Designing a minibinder against an Actinomycetes DUF6204 family protein

A surface that mixes hydrocarbon with charge poses a chemical problem: a binder must cover the nonpolar groups without leaving their charged neighbors cut off from water and unpaired. The site considered here, on a DUF6204 family protein from Actinomycetes, is such a surface, with aliphatic and aromatic side chains scattered among aspartates and arginines.

Target sequence: MSDRTYRVIVRGVFADLDEARRADLLATADRHDILDAAFTDEGTLVYDRALRTFSFRCVVRQPGDGDERTAVGHACDRAAATLAGRGVGHGPLRGSATSLDDMKIRRPRR

Starting minibinder, 86 residues long: SAATARIDSEDGTIFELRAEPRGDDHVAILTSSRADKVEEMVYRGSDPRYRKATPLEILYAALEELDLDRKGGPVDIKSLTIEEVQ

A model of the two together, with the target as the first chain:
Amino acid sequence: MSDRTYRVIVRGVFADLDEARRADLLATADRHDILDAAFTDEGTLVYDRALRTFSFRCVVRQPGDGDERTAVGHACDRAAATLAGRGVGHGPLRGSATSLDDMKIRRPRR
Amino acid sequence: SAATARIDSEDGTIFELRAEPRGDDHVAILTSSRADKVEEMVYRGSDPRYRKATPLEILYAALEELDLDRKGGPVDIKSLTIEEVQ
């Protein structure tokens, strides 16, 4: 069995943000800037101070001949769990995946 | 030659992305008006997708990778302006 590694970008819009959630997201916005948007196993949430849209960038490893749709599904589940853990509402999630076995790997740096 | 993109965001931040050759490779360099750091992305010339790529093609690849090529990404884009430098 050989694993494949995917980079997945999950996209969505914030929904139903009350004042406390907006204040929390704004207070931490500098840590979620596009310049800090590494792909990680746990996923990296990225957004700006407009608090309209976000992305979630994660690495998904899966066995054998799994396809992009499966990797996207896992990434979307992880994004939803991350936002739920912060009490942050969101609309529908959409994702796109790129297989690292078939293309160059970009490594963000600081 | 090079290619650049200026991204004005609704929150007032200005991003600049510049794609240019570096030896046999290509680099795309992202800067922000809010930070004094840069993000550099390297596109290896040994990769068939980039071997004969133009700076403009690399710029678009970098915009897509950063999710800055369309609405609905992590930056609320007000405007995107692209220029090629001879």

All structures and outcomes described here are predicted by a model, and none is measured by experiment. Each round mutates the incumbent, the best design so far, and is judged against it. Mutations always refer to the binder.

Round 1. E39V leaves the ranking essentially unchanged, and the starting design remains the incumbent. Glu39, on the binder's fourth strand, only grazes target Leu35. Valine rests against Leu35 and target Met103 as the binder shifts position. Trading a carboxylate for this extra nonpolar contact brings no evident benefit.

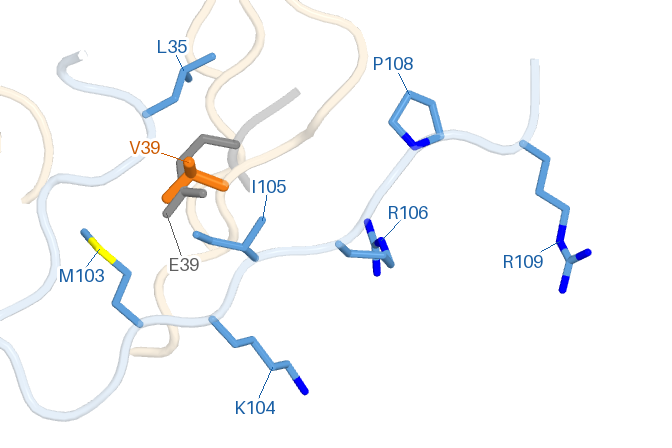
E39V is shown with the old side chain in gray, the new one in orange and target residues, including Leu35 and Met103, in blue. Only one of the repeated predictions is pictured each time, with dashes for its possible hydrogen bonds; the text counts only contacts that most of the models share.

Round 2. R49F ranks about level with the incumbent and is not kept. Arg49, in a binder loop, lies against target Met103. Phenylalanine instead meets target Arg11, Gly12, Val13, Thr53 and Arg94, with the binder docked differently. These new partners belong to another arrangement, so they cannot be read as additions to the old interface.

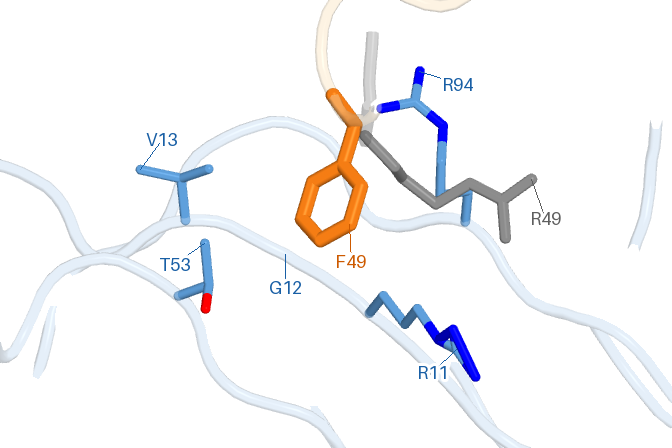
R49F is shown near target Arg11, Val13, Thr53 and Arg94, with the old binder superimposed on the new pose.

Round 3. E39K is strongly favored by the calculation and becomes the incumbent. Where glutamate hardly reaches target Leu35, lysine lies along it and donates a hydrogen bond to the backbone of target Ala37. Elsewhere, binder Asp11, Arg49 and Glu57 gain contacts with target Asp48, Lys104 and Pro108, respectively. Valine also removes the negative charge and touches Leu35, to no effect, so lysine's advantage probably lies in combining a hydrocarbon stem with a positive, hydrogen-bonding tip beside an aspartate-rich target loop.

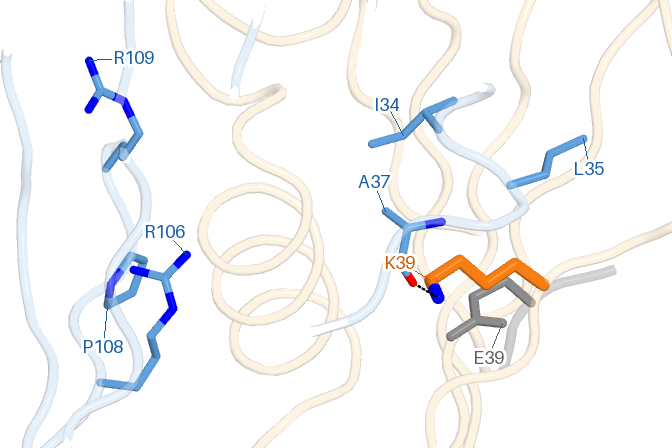
E39K is shown with target residues including Ile34, Leu35 and Ala37.

Round 4. D47L+V75L ranks lower and is set aside. Binder Asp47 brushes target Met103, whereas Leu47 finds no lasting partner. At loop position 75, leucine touches target Ile34 as valine does, but binder Arg70 loses contact with target Arg11. The longer side chain may fit the loop less well, although either mutation could be responsible.

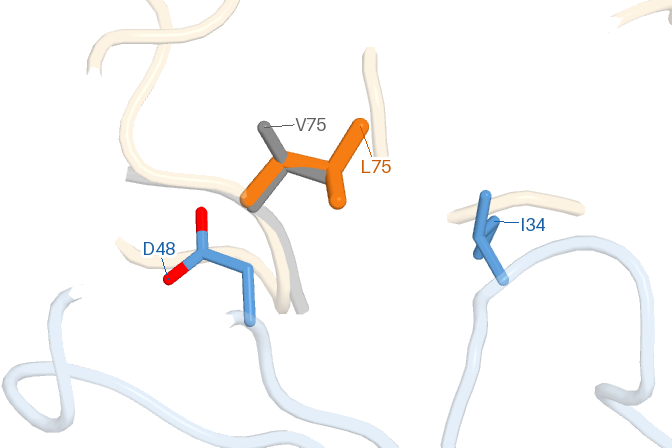
V75L is shown beside target Ile34 and Asp48.

Round 5. A61I+G73A underperforms in silico and is dropped. In the binder helix, Ile61 loses alanine's faint contact with target Arg106. Binder Gly73 uses its backbone to hydrogen-bond with target Thr53 and Phe54, and alanine retains only the Thr53 bond. The binder also moves, giving up packing against target Asp48, Met103 and Lys104. An added methyl group may hinder the close approach of the backbones, but its effect is not isolated.

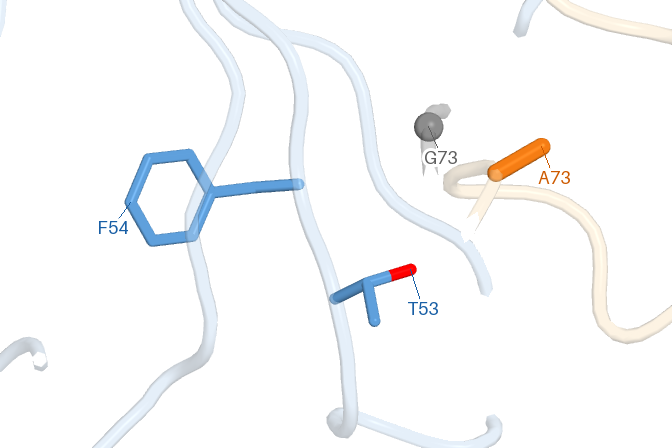
G73A appears with target Thr53 and Phe54.

Round 6. F15A is predicted to bind far more weakly, so phenylalanine stays. From the binder's second strand, Phe15 presses against target Ile34, which alanine cannot reach. Binder Asp11 also loses its contact with target Asp48 and its hydrogen bond to the backbone of target Arg49. This single mutation suggests that the ring both covers a hydrophobic residue and steadies the neighboring binder loop.

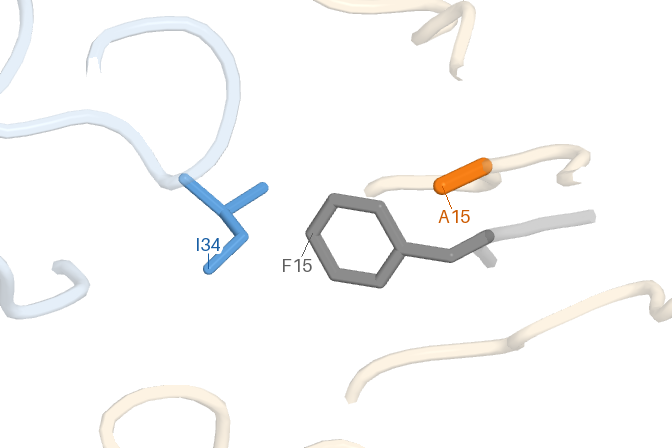
F15A is drawn next to target Ile34.

Round 7. R49K+E64D makes little difference to the calculation, and the incumbent stands. Binder Arg49 contacts target Met103 and Lys104, while lysine merely skims Met103. Shortening Glu64 in the binder helix removes a salt bridge to target Arg106. These interactions appear dispensable, perhaps because water competes well for the charged groups.

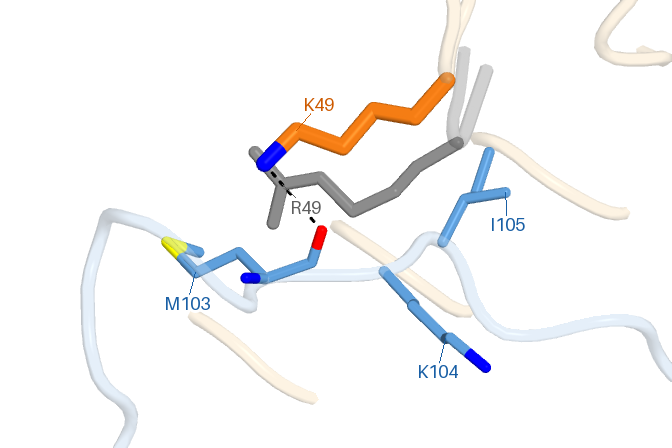
R49K is shown with target Met103, Lys104 and Ile105.

Round 8. Y60Q is expected neither to help nor to hurt, and is not retained. Tyr60, in the binder helix, leans on Pro108 and Arg109 near the target's C terminus. Glutamine makes no persistent contact, and the binder repositions. The unchanged ranking suggests that holding this tail contributes little.

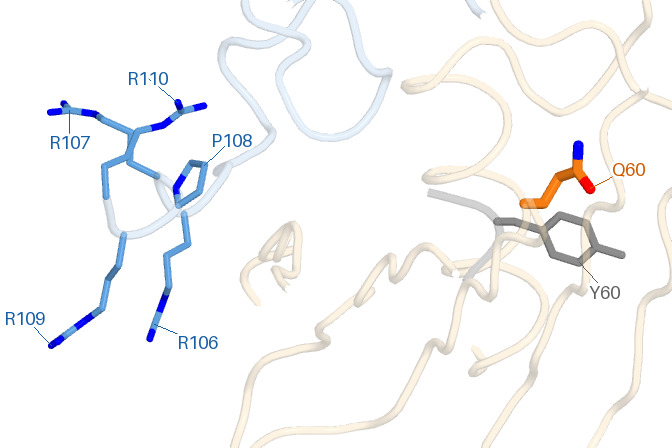
Y60Q appears alongside target residues Arg106 through Arg110.

Round 9. I82W is disfavored by the calculation and discarded. Ile82, on the binder's fifth strand, has no regular target partner, whereas tryptophan reaches the target's terminal Arg110. Meanwhile, binder Asp67 and Pro74 lose contact with target Ile9 and Ile34, respectively. The bulky ring may gain a peripheral contact at the expense of more useful ones.

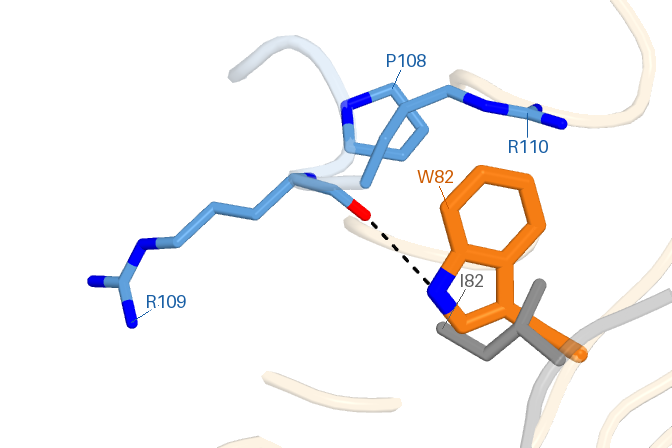
I82W is shown with target Pro108, Arg109 and Arg110.

Round 10. Y60H ranks about the same as the incumbent, which is retained. Like glutamine, histidine gives up tyrosine's contacts with target Pro108 and Arg109. Similar results from an amide and a smaller ring strengthen the inference that those contacts matter little.

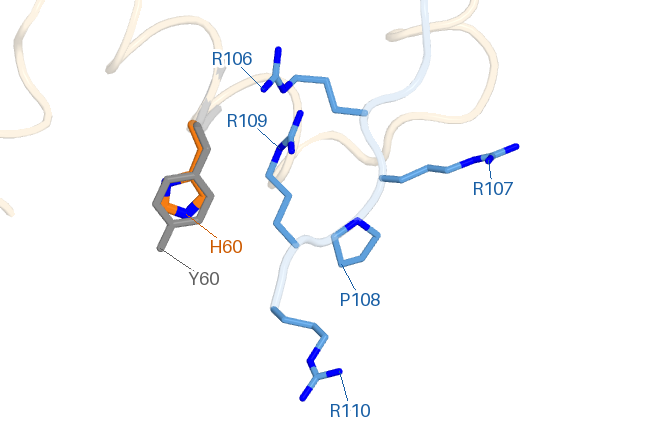
Y60H is drawn with the target segment from Arg106 to Arg110.

Round 11. S32T+P74R ranks far lower and is rejected. In the incumbent, Ser32 on the third strand touches target Leu35, and loop residue Pro74 nestles against target Ile34, Val46 and Ser55. The mutant cannot be placed reliably, so its contacts are unknown. A long cation may be a poor substitute for a compact, rigid ring on this largely nonpolar patch, but threonine could share the blame.

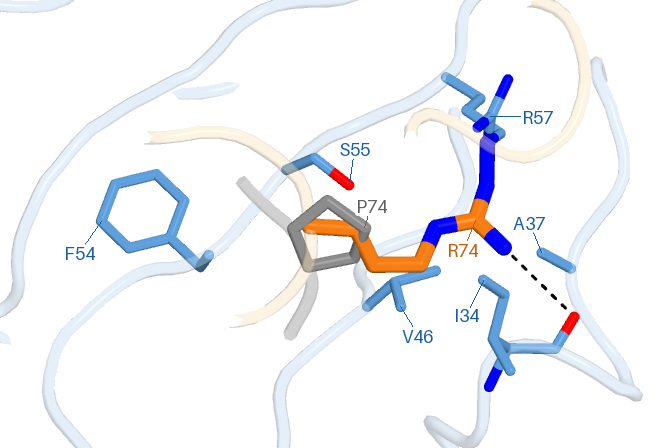
P74R is shown among target residues including Ile34, Val46, Ser55 and Arg57.

Round 12. P48V+V75R is expected to hurt severely and is not carried forward. Binder Pro48 has no stable contact with the target, while Val75 sits against target Ile34. Again, no trustworthy docked arrangement emerges. Both replacements for Val75 are larger and occur in poorer designs, which suggests limited room, although neither is tested alone.

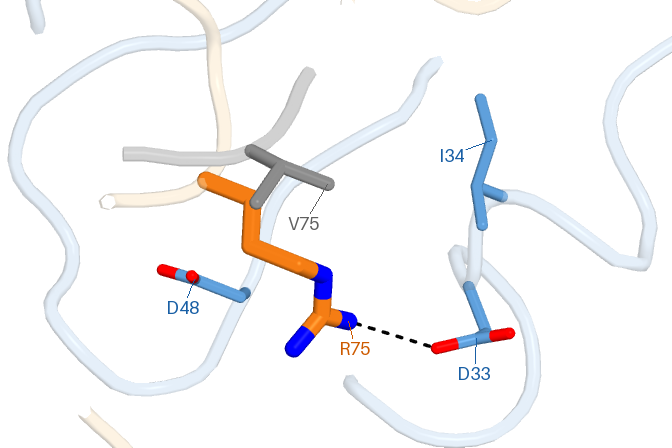
V75R appears with target Asp33, Ile34 and Asp48.

Round 13. E65V+D76S outperforms the incumbent in silico and replaces it. In the binder helix, Val65 exchanges glutamate's salt bridge to target Arg7 for packing against target Met103, keeping its backbone hydrogen bond to target Arg57. At loop position 76, serine replaces the salt bridge to target Arg52 with hydrogen bonds to Arg52 and target Asp48, and the backbone bond to Asp48 persists. As the binder resettles, its Glu10 and Arg49 pair with target Arg52 and Asp101, respectively. Removing a carboxylate near Asp48 may relieve repulsion, but the gain belongs to the mutations jointly.

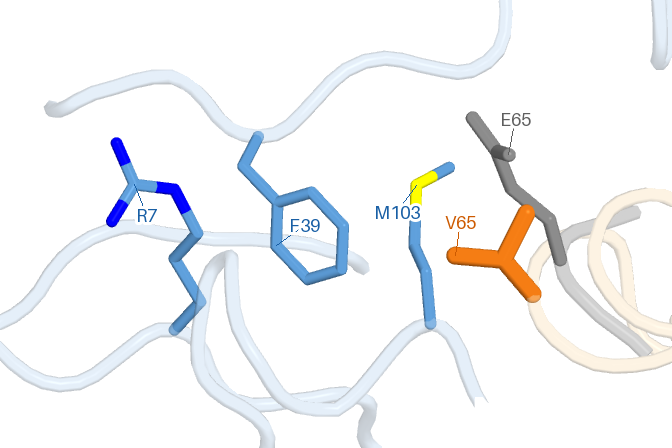
E65V is shown with target Arg7, Phe39 and Met103.

Round 14. E10M+L66A is predicted to bind more weakly than the new incumbent and is dropped. Methionine cannot maintain the salt bridge from binder loop residue Glu10 to target Arg52. In the helix, Leu66 covers target Ile34 and hydrogen-bonds through its backbone to target Arg57, whereas alanine scarcely meets either. Lost charge pairing, lost hydrophobic cover or both could explain the decline.

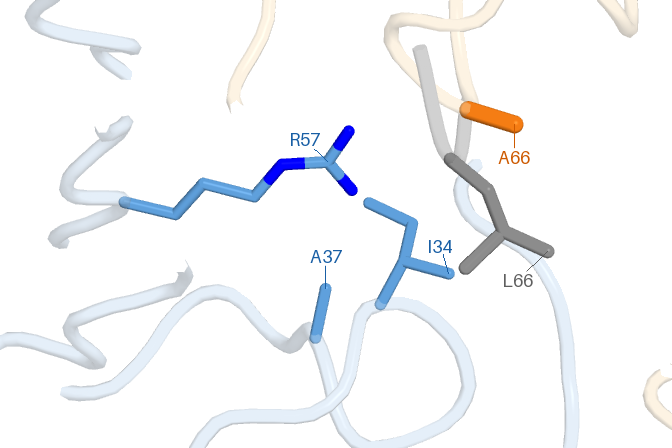
L66A is drawn beside target Ile34, Ala37 and Arg57.

Round 15. Y43L+E57Y ranks lower, leaving the incumbent in place. Neither position 43, on the fourth strand, nor position 57, in the helix, consistently touches the target before or after mutation. Binder Arg49 loses its salt bridge to target Asp101, but the contacts offer no clear explanation.

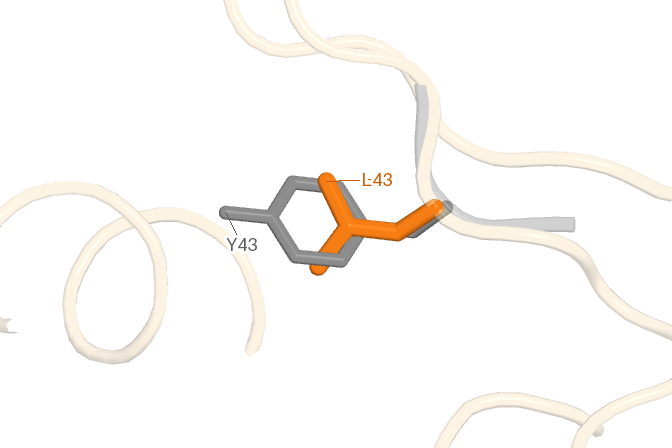
Y43L is shown with the old binder superimposed on the new pose and no target residue near enough to draw.

Round 16. V65Y+S76A is favored by the calculation and becomes the incumbent. Binder Tyr65 lies against target Phe39, where valine contacts Met103, and preserves the backbone bond to target Arg57. Ala76 sheds serine's side-chain hydrogen bonds but keeps the backbone bond to target Asp48. Aromatic packing is a plausible source of the gain, though alanine may contribute. The salt bridge from binder Arg49 to target Asp101 disappears here too, so it seems inessential.

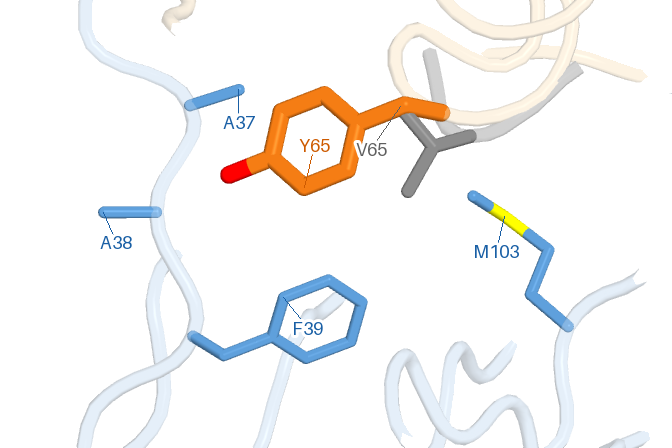
V65Y appears with target Ala37, Ala38, Phe39 and Met103.

Round 17. R70D+P74E is strongly disfavored in silico and is not kept. Binder loop residue Arg70 sits near the like charge of target Arg11, yet aspartate forms no lasting pair there. Glu74 retains proline's contacts with target Val46, Phe54 and Ser55, adding hydrogen bonds to Thr53 and Ser55 and a salt bridge to Arg57. However, the backbone bond to target Asp48 is lost, the binder shifts, and its Glu10 and Asp11 release target Arg52 and Arg49. The new polar bonds apparently cannot offset the wider disruption, which may stem from either mutation.

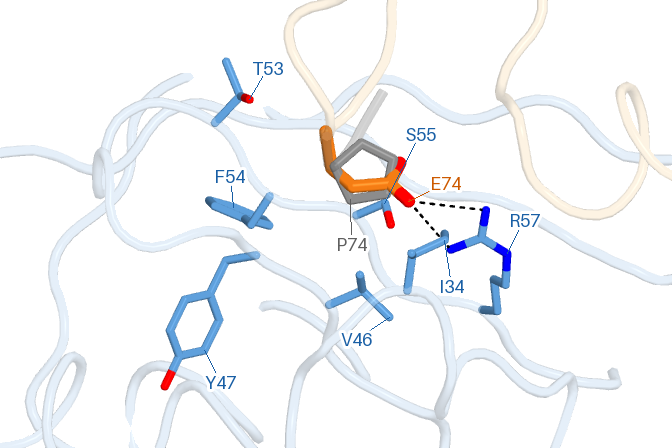
P74E is shown with target residues including Val46, Thr53, Phe54, Ser55 and Arg57.

Round 18. E84D has no appreciable effect on the ranking, and the incumbent holds. Neither acid at this fifth-strand position engages the target steadily. Binder Phe15 gains a contact with target Leu35, but the result is what one expects of a conservative mutation outside the interface.

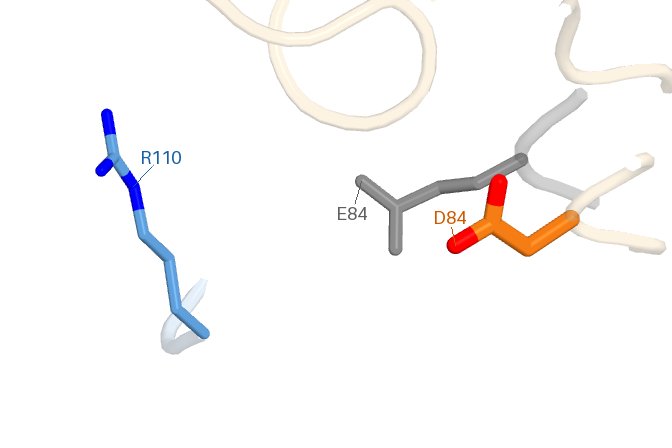
E84D is drawn with target Arg110.

The best design overall comes from round 16. It carries E39K+E65Y+D76A relative to the start, ranks far higher, and has a confidently predicted interface.

Final sequence: SAATARIDSEDGTIFELRAEPRGDDHVAILTSSRADKVKEMVYRGSDPRYRKATPLEILYAALEYLDLDRKGGPVAIKSLTIEEVQ

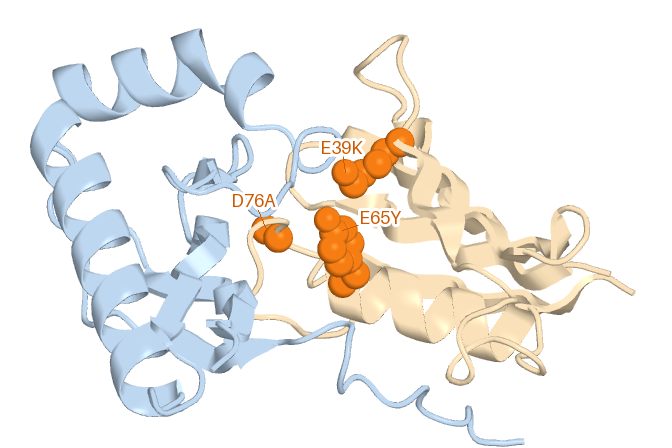
The final complex is shown with the target in pale blue, the binder in pale orange and the side chains that differ from the start as orange spheres.

The predictions favor a binder that covers the target loop around Ile34 and Leu35. Binder Phe15, Leu66 and Val75 surround Ile34, while Leu30, Ser32, Lys37 and Lys39 meet Leu35. Single mutations give the clearest guidance: keep a large hydrophobic side chain at position 15, and use lysine at 39, where it can also reach the backbone of target Ala37.

Paired mutations support more tentative preferences. These are an aromatic ring at binder position 65 against target Phe39, leucine at 66, compact valine at 75 and a small uncharged residue at 76. Binder Gly73 and Pro74 are also worth preserving, since their loop makes backbone hydrogen bonds to target Thr53 and Asp48.

The calculation disfavors designs that trim the cover over target Ile34, put charge at binder positions 74 or 75, or place tryptophan at 82. It is largely indifferent to the replacements tried at binder positions 49, 60, 64 and 84. Extra salt bridges and contacts with the target's tail are expected to matter less than close nonpolar packing with the backbone hydrogen bonds intact.